The target is a bacterial DUF3224 domain-containing protein. Its binding site lies mostly on beta strands, with a few loop residues, and mixes hydrophobic side chains with charged ones.

Target sequence: MKRKAKYRIVTIQREMLYVGDEMDHTLTLTAMEGEAVEYQKGVAGEFVSRRSVGFHDRIKGSGPMQGYAVTTFEEGQVYSRYEGQRDAKNKTTTGTWKTYKGVGKLKNIKGQGTFKVSSGTKPDEYILEIDGDYEL

The binder is a nanobody, which starts as: QVQLVESGGGVVQPGRSLRLSCAASGFTGSIEFVGWYRQAPGKQRELVASIIILAGLINYADSVKGRFTISRDNSKNTMYLQMNSLKPEDTAVYYCATLEESGGIISLYWGQGTQVTVSS

Here is the predicted structure of the unmutated complex.
Amino acid sequence: MKRKAKYRIVTIQREMLYVGDEMDHTLTLTAMEGEAVEYQKGVAGEFVSRRSVGFHDRIKGSGPMQGYAVTTFEEGQVYSRYEGQRDAKNKTTTGTWKTYKGVGKLKNIKGQGTFKVSSGTKPDEYILEIDGDYEL
Amino acid sequence: QVQLVESGGGVVQPGRSLRLSCAASGFTGSIEFVGWYRQAPGKQRELVASIIILAGLINYADSVKGRFTISRDNSKNTMYLQMNSLKPEDTAVYYCATLEESGGIISLYWGQGTQVTVSS
């Protein structure tokens, strides 16, 4: 079953520490909340909310990132782990995701795919695009 | 445990207004989402309006934009749906929903629903 989704996501918490070995080398923990802009309604009903917590290791704004997200629907939840790379030049983050836990009508969900994050129209706002496959 | 009680439904003529209320009680953590959904006879439940609270994201179904307003009163743990310029197509059972984060677990809760009927 193919899945495409687009979310508007907003940073709601950020904690950043400088490493001290390079100019602009930072470790950052972020939490984000999001709403669906486009998605396909499935067996668990309408989208409710998305939340994620991620970690970024950046030098001059670029570097690896990883984290976890929960997506809540009317009758289920899905948890995904993601990892990727921030490209400061293009102001994008790209990577992969994989489901590891489901709840309710999604309790047996298995899925994986790719993602891309780009800038939104406001500070701390981003557009997340997800592409991949799911099995129930 | 969280309990949600809707009120304010009824029978009204087209063009009139109603205000729905949803009183929340029994939560032990933080409320992260409030939403109103509706289900008309023979149709699937649909989102009407929602607030994703920390991000400040407010959303409305296209069919109600400009006519309905979602709000909350933090001091009373109550959510509202102001429904103006009501149409027969708005006839449905309206449900409130919340997400609570408690002890690191995020759970969705539903009210029992309140009937709104718009007819001449």

Numbering runs sequentially along each chain, not by an antibody scheme. Every structure and every verdict on binding here comes from computation, not measurement.

Initially, the binder's CDR2 loop lies against target Val10, Ile12 and Glu33 to Glu35. CDR1 and CDR3 meet around target Val48, while the framework reaches target Lys41 and Glu74. Each variant is made from, and compared with, the baseline: the best design so far.

## Variant 1: E32F, F33Y

After E32F and F33Y in CDR1, the predicted interface is about as stable as before. Binder Glu32 forms a salt bridge with target Arg51 but sits near the like-charged target Glu33. Phe32 simply rests against that arginine, so losing both attraction and repulsion may even out. Binder Tyr33 keeps Phe33's contact with target Val48, though CDR2 loses some contacts. Neither change is kept.

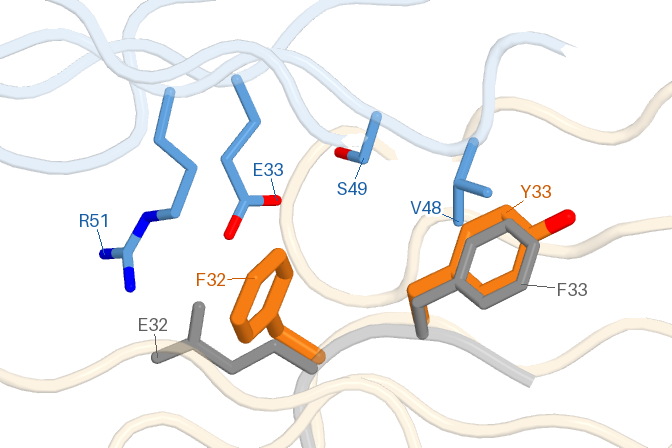
E32F and F33Y, with old side chains gray, new ones orange, and target Glu33, Val48, Ser49 and Arg51 blue. Here and below, any dashes link polar atoms that lie close in one sampled model; the text counts only contacts that most of the models share.

## Variant 2: E32Y, L99A

Relative to the baseline, E32Y and L99A make the predicted interaction weaker. The variant has no reliable placement on the target, so its contacts are unknown. In CDR3, Leu99 lies against target Val48 and Thr72, which alanine may be too short to cover, but the tyrosine could also be responsible. The starting design remains the baseline.

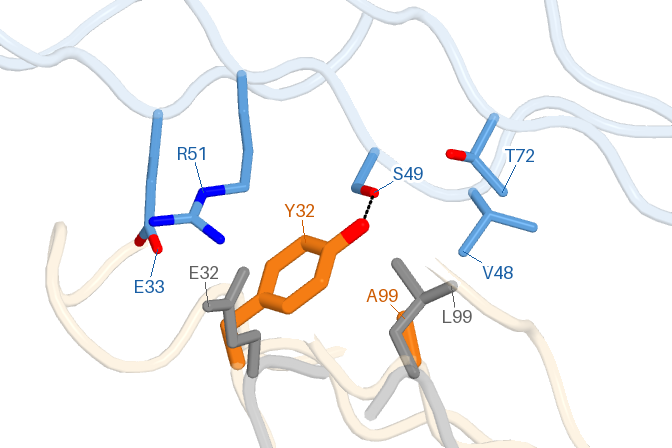
E32Y and L99A with target Glu33, Val48, Arg51 and Thr72.

## Variant 3: V34I, I52K, L108I

Under V34I, I52K and L108I, the interface is expected to become stronger. In CDR2, Ile52 holds a hydrocarbon side chain against target Glu33, Glu35 and Ser49. Lys52 keeps those contacts and, on the target, also reaches Gly34, forms a salt bridge with Glu35 and hydrogen-bonds to the Val48 backbone. A positive charge plausibly suits this acidic patch.

In CDR3, position 108 stays on target Val48 and trades target Glu74 for Thr72. Binder position 34, in CDR1, makes no lasting contact either way. Elsewhere, binder Trp110 gains a hydrogen bond to the target Glu74 backbone, while binder Leu54 lets go of target Glu33. No change is isolated here, and all three enter the baseline.

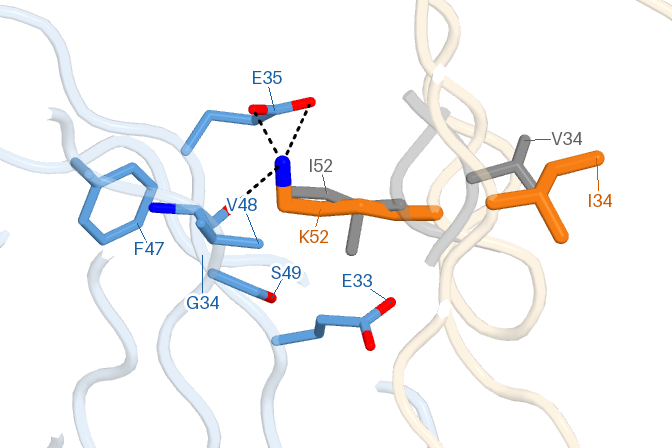
I52K and V34I with target Glu33, Gly34, Glu35, Val48 and Ser49.

## Variant 4: L54F, L99M

With L54F and L99M, the modelled grip on the target loosens sharply, and no dependable pose emerges. Binder Leu54 normally touches target Ile12, and binder Leu99 covers target Val48 and Thr72. Both replacements are still hydrophobic, which suggests that shape matters at one or both positions. The leucines stay.

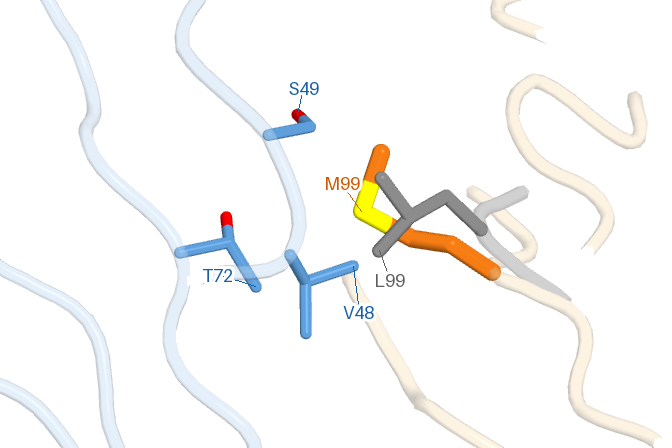
L99M with target Val48, Ser49 and Thr72.

## Variant 5: A55W, I106Y, S107L

The binder takes on A55W, I106Y and S107L, and its predicted affinity falls steeply. In the baseline, CDR2's Ala55 nestles against target Val10 and Glu33. In CDR3, Ile106 contacts target Arg51 and makes a backbone hydrogen bond to target Gln77, which binder Ser107 only grazes. Every replacement is larger, so crowding is possible, but without a trustworthy pose it cannot be located. All are dropped.

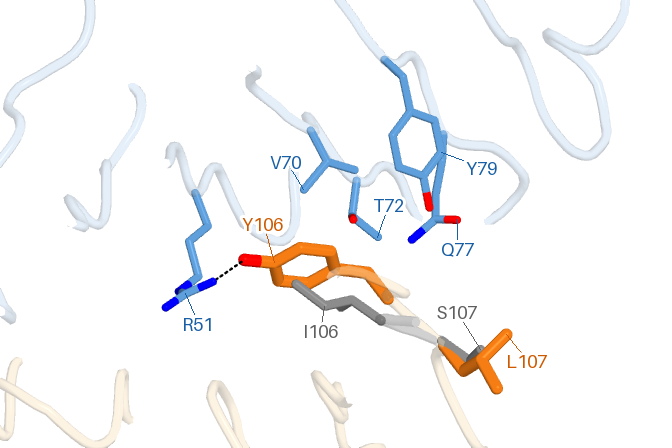
I106Y and S107L with target Arg51, Val70, Gln77 and Tyr79.

## Variant 6: K52F

K52F is predicted to be a major impairment, and leaves the binding pose unresolved. Phenylalanine can supply neither the lysine's salt bridge to target Glu35 nor its hydrogen bond to the target Val48 backbone. A rigid, nonpolar ring probably fits poorly among these polar groups. The baseline keeps Lys52.

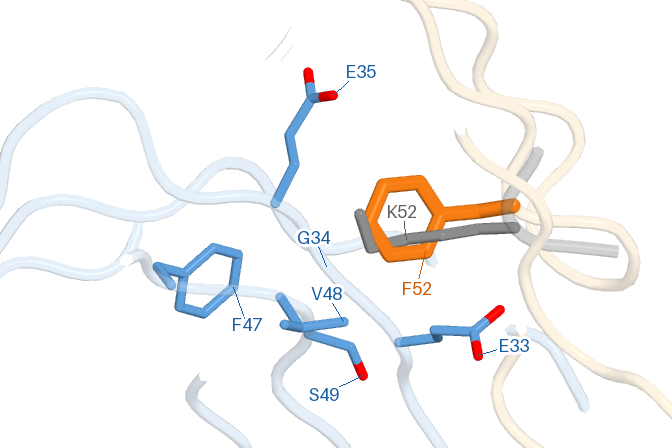
K52F with target Glu33, Glu35, Val48 and Ser49.

## Variant 7: N59D

After N59D in CDR2, the computed interface is far less stable, with no convincing arrangement of the two proteins. Binder Asn59 hydrogen-bonds to target Glu35. Aspartate is almost the same size, but replaces the donor amide with a negative charge, so a lost bond and repulsion are the likely causes. Asparagine stays.

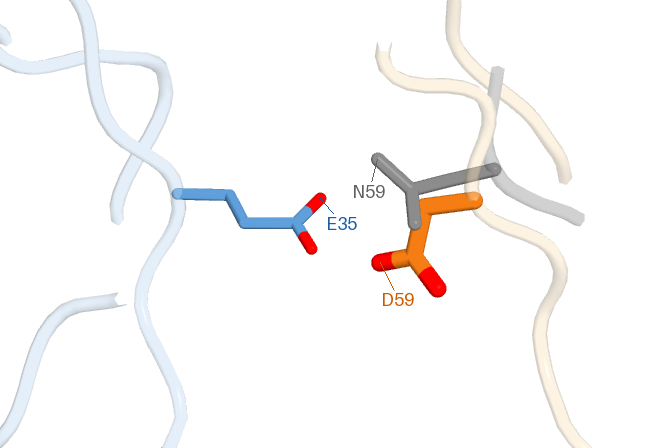
N59D with target Glu35.

## Variant 8: A55W

Compared with the baseline, A55W alone makes the predicted interaction much weaker, and the binder cannot be placed reliably. Binder Ala55 sits close enough to target Glu33 to hydrogen-bond through its backbone, probably leaving no room for tryptophan. This rejected change could account for variant 5 by itself, so the effects of I106Y and S107L remain unknown.

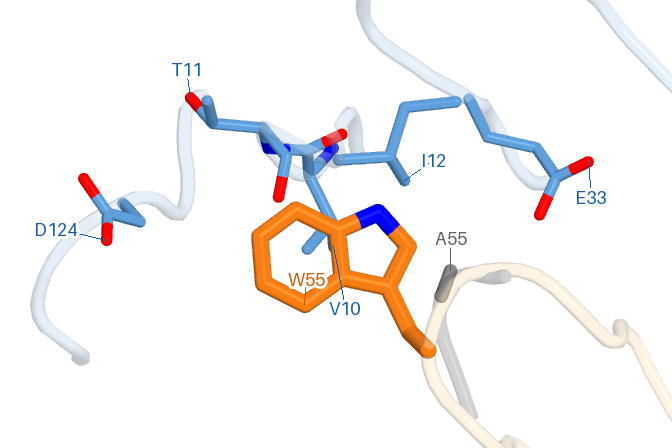
A55W laid onto the earlier design's pose, with target Val10, Ile12 and Glu33.

## Variant 9: S107G, I108L

Under S107G and I108L, the interface is expected to become neither stronger nor weaker. Binder Gly107 brushes target Gln77 as lightly as serine does. Binder Leu108 retains the contacts with target Val48 and Thr72 and adds target Glu74. Either hydrophobic isomer seems acceptable, hinting that L108I contributes little to variant 3. The baseline is unchanged.

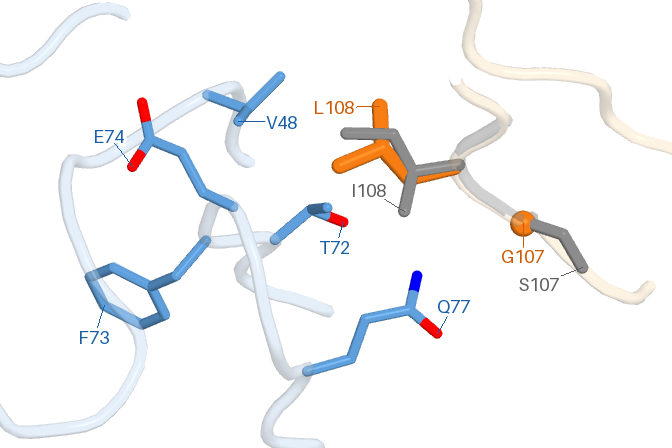
I108L and S107G with target Val48, Thr72, Glu74 and Gln77.

## Variant 10: A55D

The predicted grip of the A55D variant loosens greatly, and its pose is uncertain. Aspartate would put a negative charge where alanine meets the target's nonpolar Val10 and acidic Glu33. Together with A55W, this suggests that binder position 55 needs a small, uncharged residue. Alanine is retained.

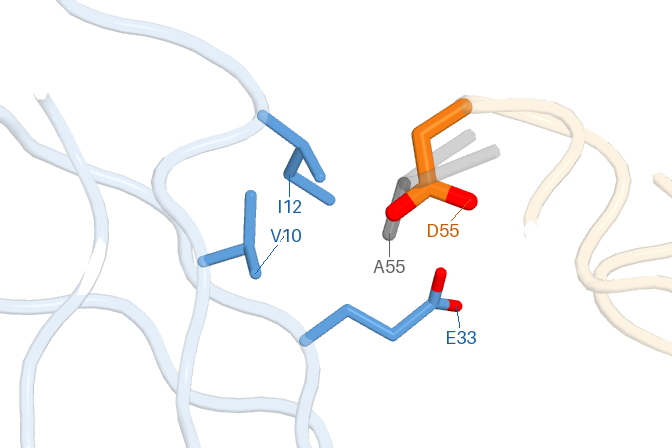
A55D laid onto the earlier design's pose, with target Val10, Ile12 and Glu33.

## Variant 11: K52H

With K52H, the binder's computed affinity falls a long way. Binder His52 still touches target Glu33 and Glu35, and hydrogen-bonds to the target's Val48 backbone and Ser49, but the salt bridge is gone. Histidine is shorter than lysine and mostly neutral, which may matter, although the contacts do not fully explain so large a drop. Lysine stays.

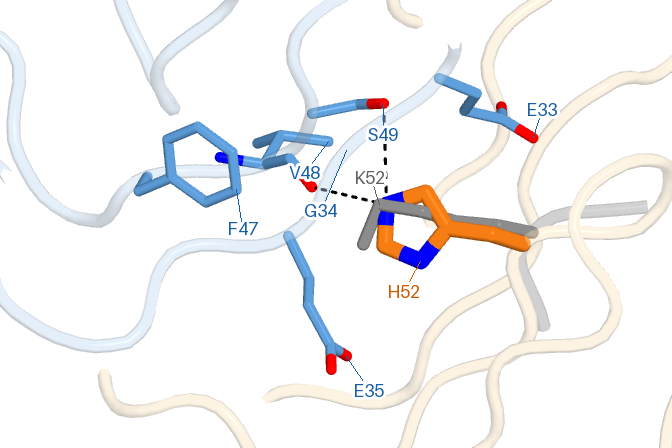
K52H with target Glu33, Glu35, Val48 and Ser49.

## Variant 12: L99Y, I108V

L99Y with I108V is a severe predicted impairment, yielding no credible complex. Binder Leu99 and Ile108 both lie on target Val48 and Thr72. Enlarging one while shortening the other may spoil their shared fit, though the effects cannot be separated. Neither is carried forward.

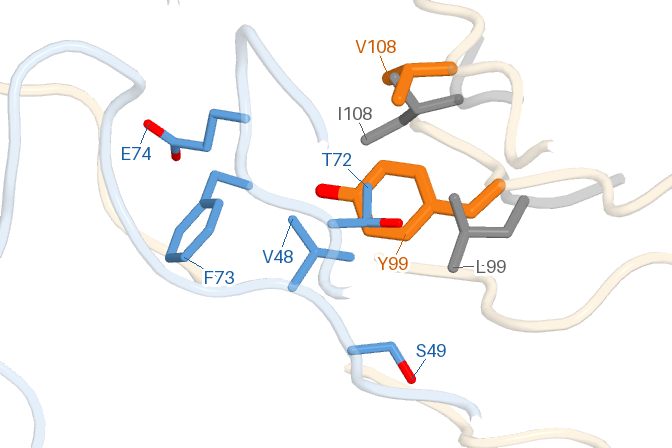
I108V and L99Y laid onto the earlier design's pose, with target Val48, Thr72 and Glu74.

## Variant 13: E32D, F33I, L57W

After E32D, F33I and L57W, the modelled interface is less stable. Binder Asp32 has the same charged neighbours as glutamate, while binder Ile33 only skims target Val48, where phenylalanine makes firm contact. In CDR2, Leu57 touches just target Glu35, whereas Trp57 spreads over target Arg8 to Val10 and Glu33 to Glu35.

Meanwhile, binder Ala55 loses target Val10 and its hydrogen bond to target Glu33, and binder Leu99 leaves target Val48. These losses may outweigh the tryptophan's wider reach. The set is discarded.

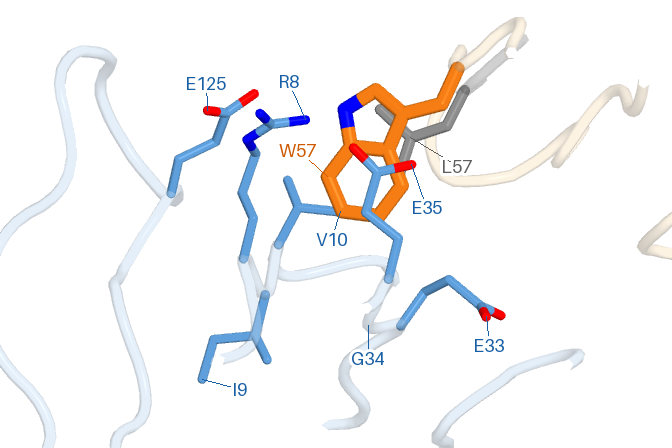
L57W with target Arg8, Ile9, Val10, Glu33, Gly34 and Glu35.

## Variant 14: F33L, K52E, I53T

Against the baseline, F33L, K52E and I53T make the predicted interaction far weaker, with no well-defined pose. K52E reverses the charge facing target Glu33 and Glu35, so repulsion is plausible. However, F33L alters a contact with target Val48, and I53T, though it replaces a residue with no stable target contact, could reshape CDR2. None is kept.

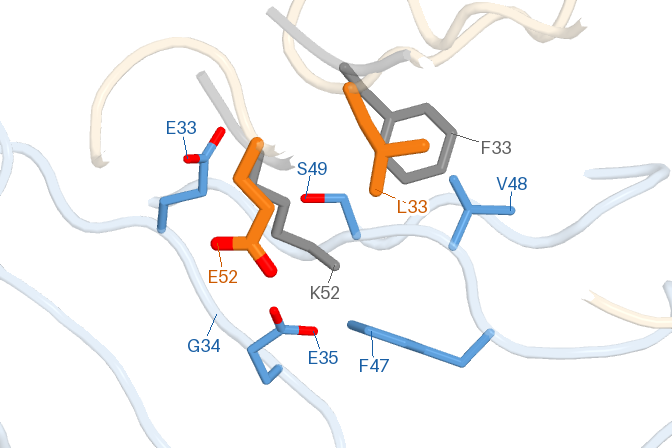
K52E and F33L laid onto the earlier design's pose, with target Glu33, Glu35 and Val48.

## Variant 15: K52M

Under K52M, the interface is expected to become weaker. Binder Met52 lies along target Gly34, Glu35 and Ser49 but lacks lysine's salt bridge and hydrogen bond. Binder Trp110 also loses its bond to the target Glu74 backbone. The decline is milder than with phenylalanine or histidine, suggesting that a slender, flexible chain helps and a charged tip helps further. Lysine remains.

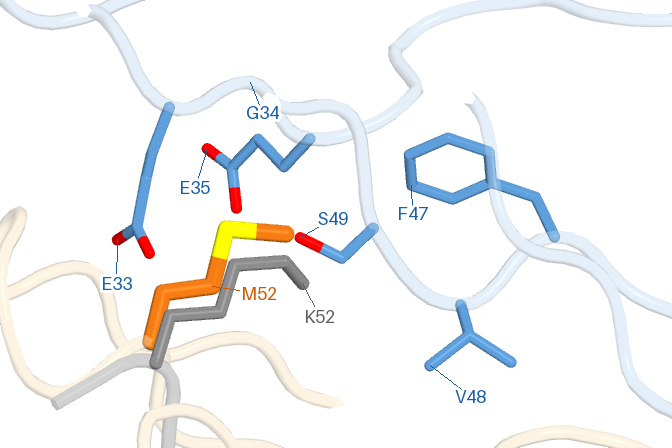
K52M with target Gly34, Glu35, Val48 and Ser49.

## Variant 16: L54R

The binder takes on L54R in CDR2, and its predicted affinity rises. Arg54 preserves leucine's contact with target Ile12 and adds a hydrogen bond to target Gln13, so its hydrocarbon stem and polar tip both appear useful. It approaches the like-charged target Arg51, but a new salt bridge from binder Glu101 to that residue may compensate. Binder Ala55 loses touch with target Val10. L54R joins the baseline.

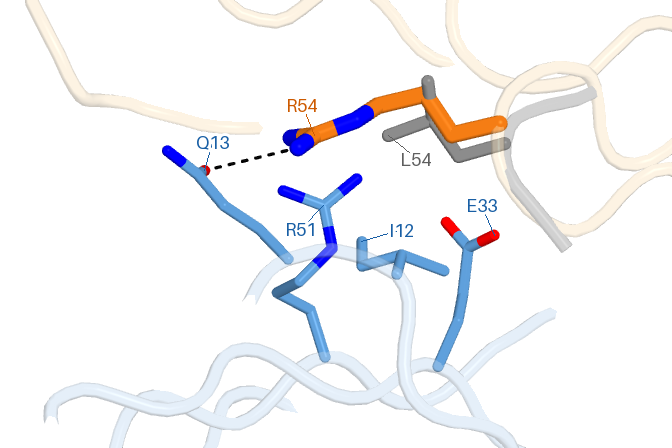
L54R with target Ile12, Gln13, Glu33 and Arg51.

## Variant 17: K52I, R54L, I108L

K52I, R54L and I108L amount to a large predicted impairment, with no reliable pose. The reversions remove the side chains that hydrogen-bond to the target's Val48 backbone and Gln13, along with their positive charges. Since variant 9 tolerates binder Leu108, the CDR2 changes are the likelier cause. Only V34I separates this sequence from the start, so it seems insufficient alone. The baseline stands.

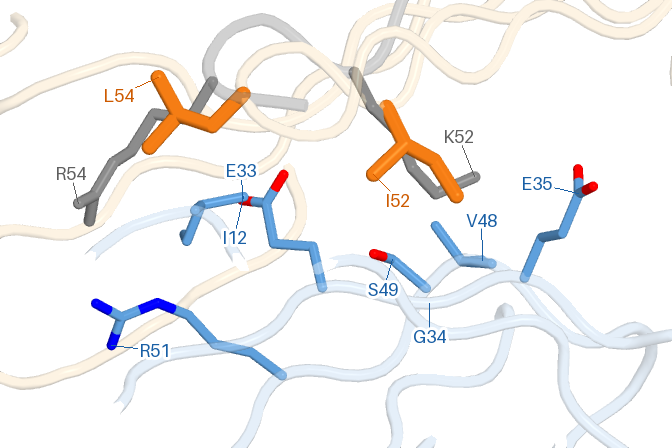
K52I and R54L with target Ile12, Glu33, Glu35, Val48 and Arg51.

## Variant 18: E32F, L57W

With E32F and L57W, the modelled grip tightens. Binder Phe32 gives up the salt bridge to target Arg51 and rests against target Glu33, replacing a like-charge encounter. Binder Trp57 again extends beyond leucine's contact with target Glu35, covering target Arg8 to Val10, Glu33 and Gly34.

Nearby, binder Lys52 leaves target Glu35 and bonds to the target Gly34 backbone, while binder Arg54 moves its hydrogen bond from target Gln13 to the target Ile12 backbone. Binder Ile108 loses target Thr72. The contrast with variant 13 suggests that any benefit from tryptophan depends on, or can be outweighed by, binder positions 32 and 33. Both changes are kept, and neither can take sole credit.

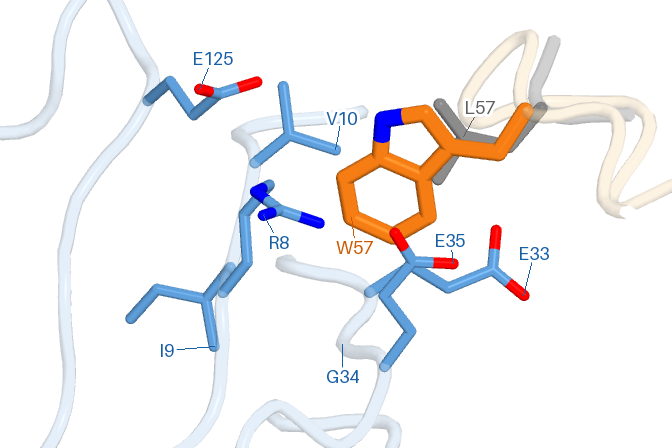
L57W with target Arg8 to Val10 and Glu33 to Glu35.

## The resulting design

The best design overall is variant 18, carrying E32F, V34I, I52K, L54R, L57W and L108I. It is predicted to bind far better than the start, with moderate confidence in the modelled interface.

Final sequence: QVQLVESGGGVVQPGRSLRLSCAASGFTGSIFFIGWYRQAPGKQRELVASIKIRAGWINYADSVKGRFTISRDNSKNTMYLQMNSLKPEDTAVYYCATLEESGGIISIYWGQGTQVTVSS

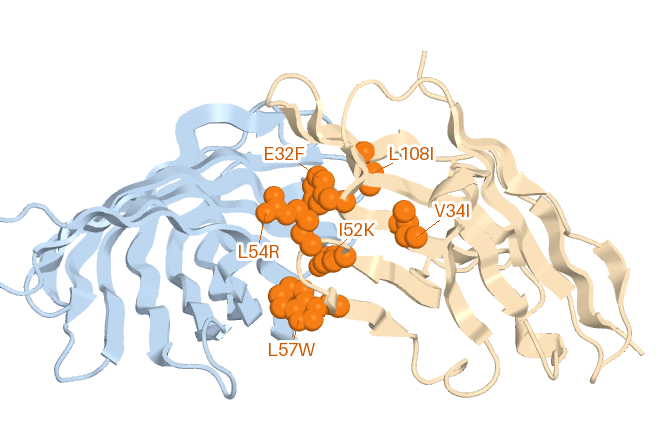
The whole final complex, with the target pale blue, the binder pale orange and side chains that differ from the start as orange spheres.

## What this target wants

The predictions favor a positively charged CDR2 facing the target's Glu33 and Glu35 region. The clearest preference is lysine at binder position 52, whose hydrogen bond to the target Val48 backbone persists even when its salt bridge does not. They also favor arginine at binder position 54, a small alanine at 55 and the hydrogen-bond donor asparagine at 59. A broad tryptophan at 57 is favored in combination with phenylalanine at 32.

Around target Val48, the favored designs keep a hydrophobic group of binder residues: an aromatic at 33, leucine at 99, and isoleucine or leucine at 108. This evidence is softer because those changes always come in combinations. Framework Gln44, Arg45 and Trp110 contact target Lys41 or Glu74, but their importance is untested.

The predictions argue against acidic residues at binder positions 55 and 59, and probably 52. They also discourage rings or neutral chains at 52, bulk at 55 and, more tentatively, replacing the binder's Leu99.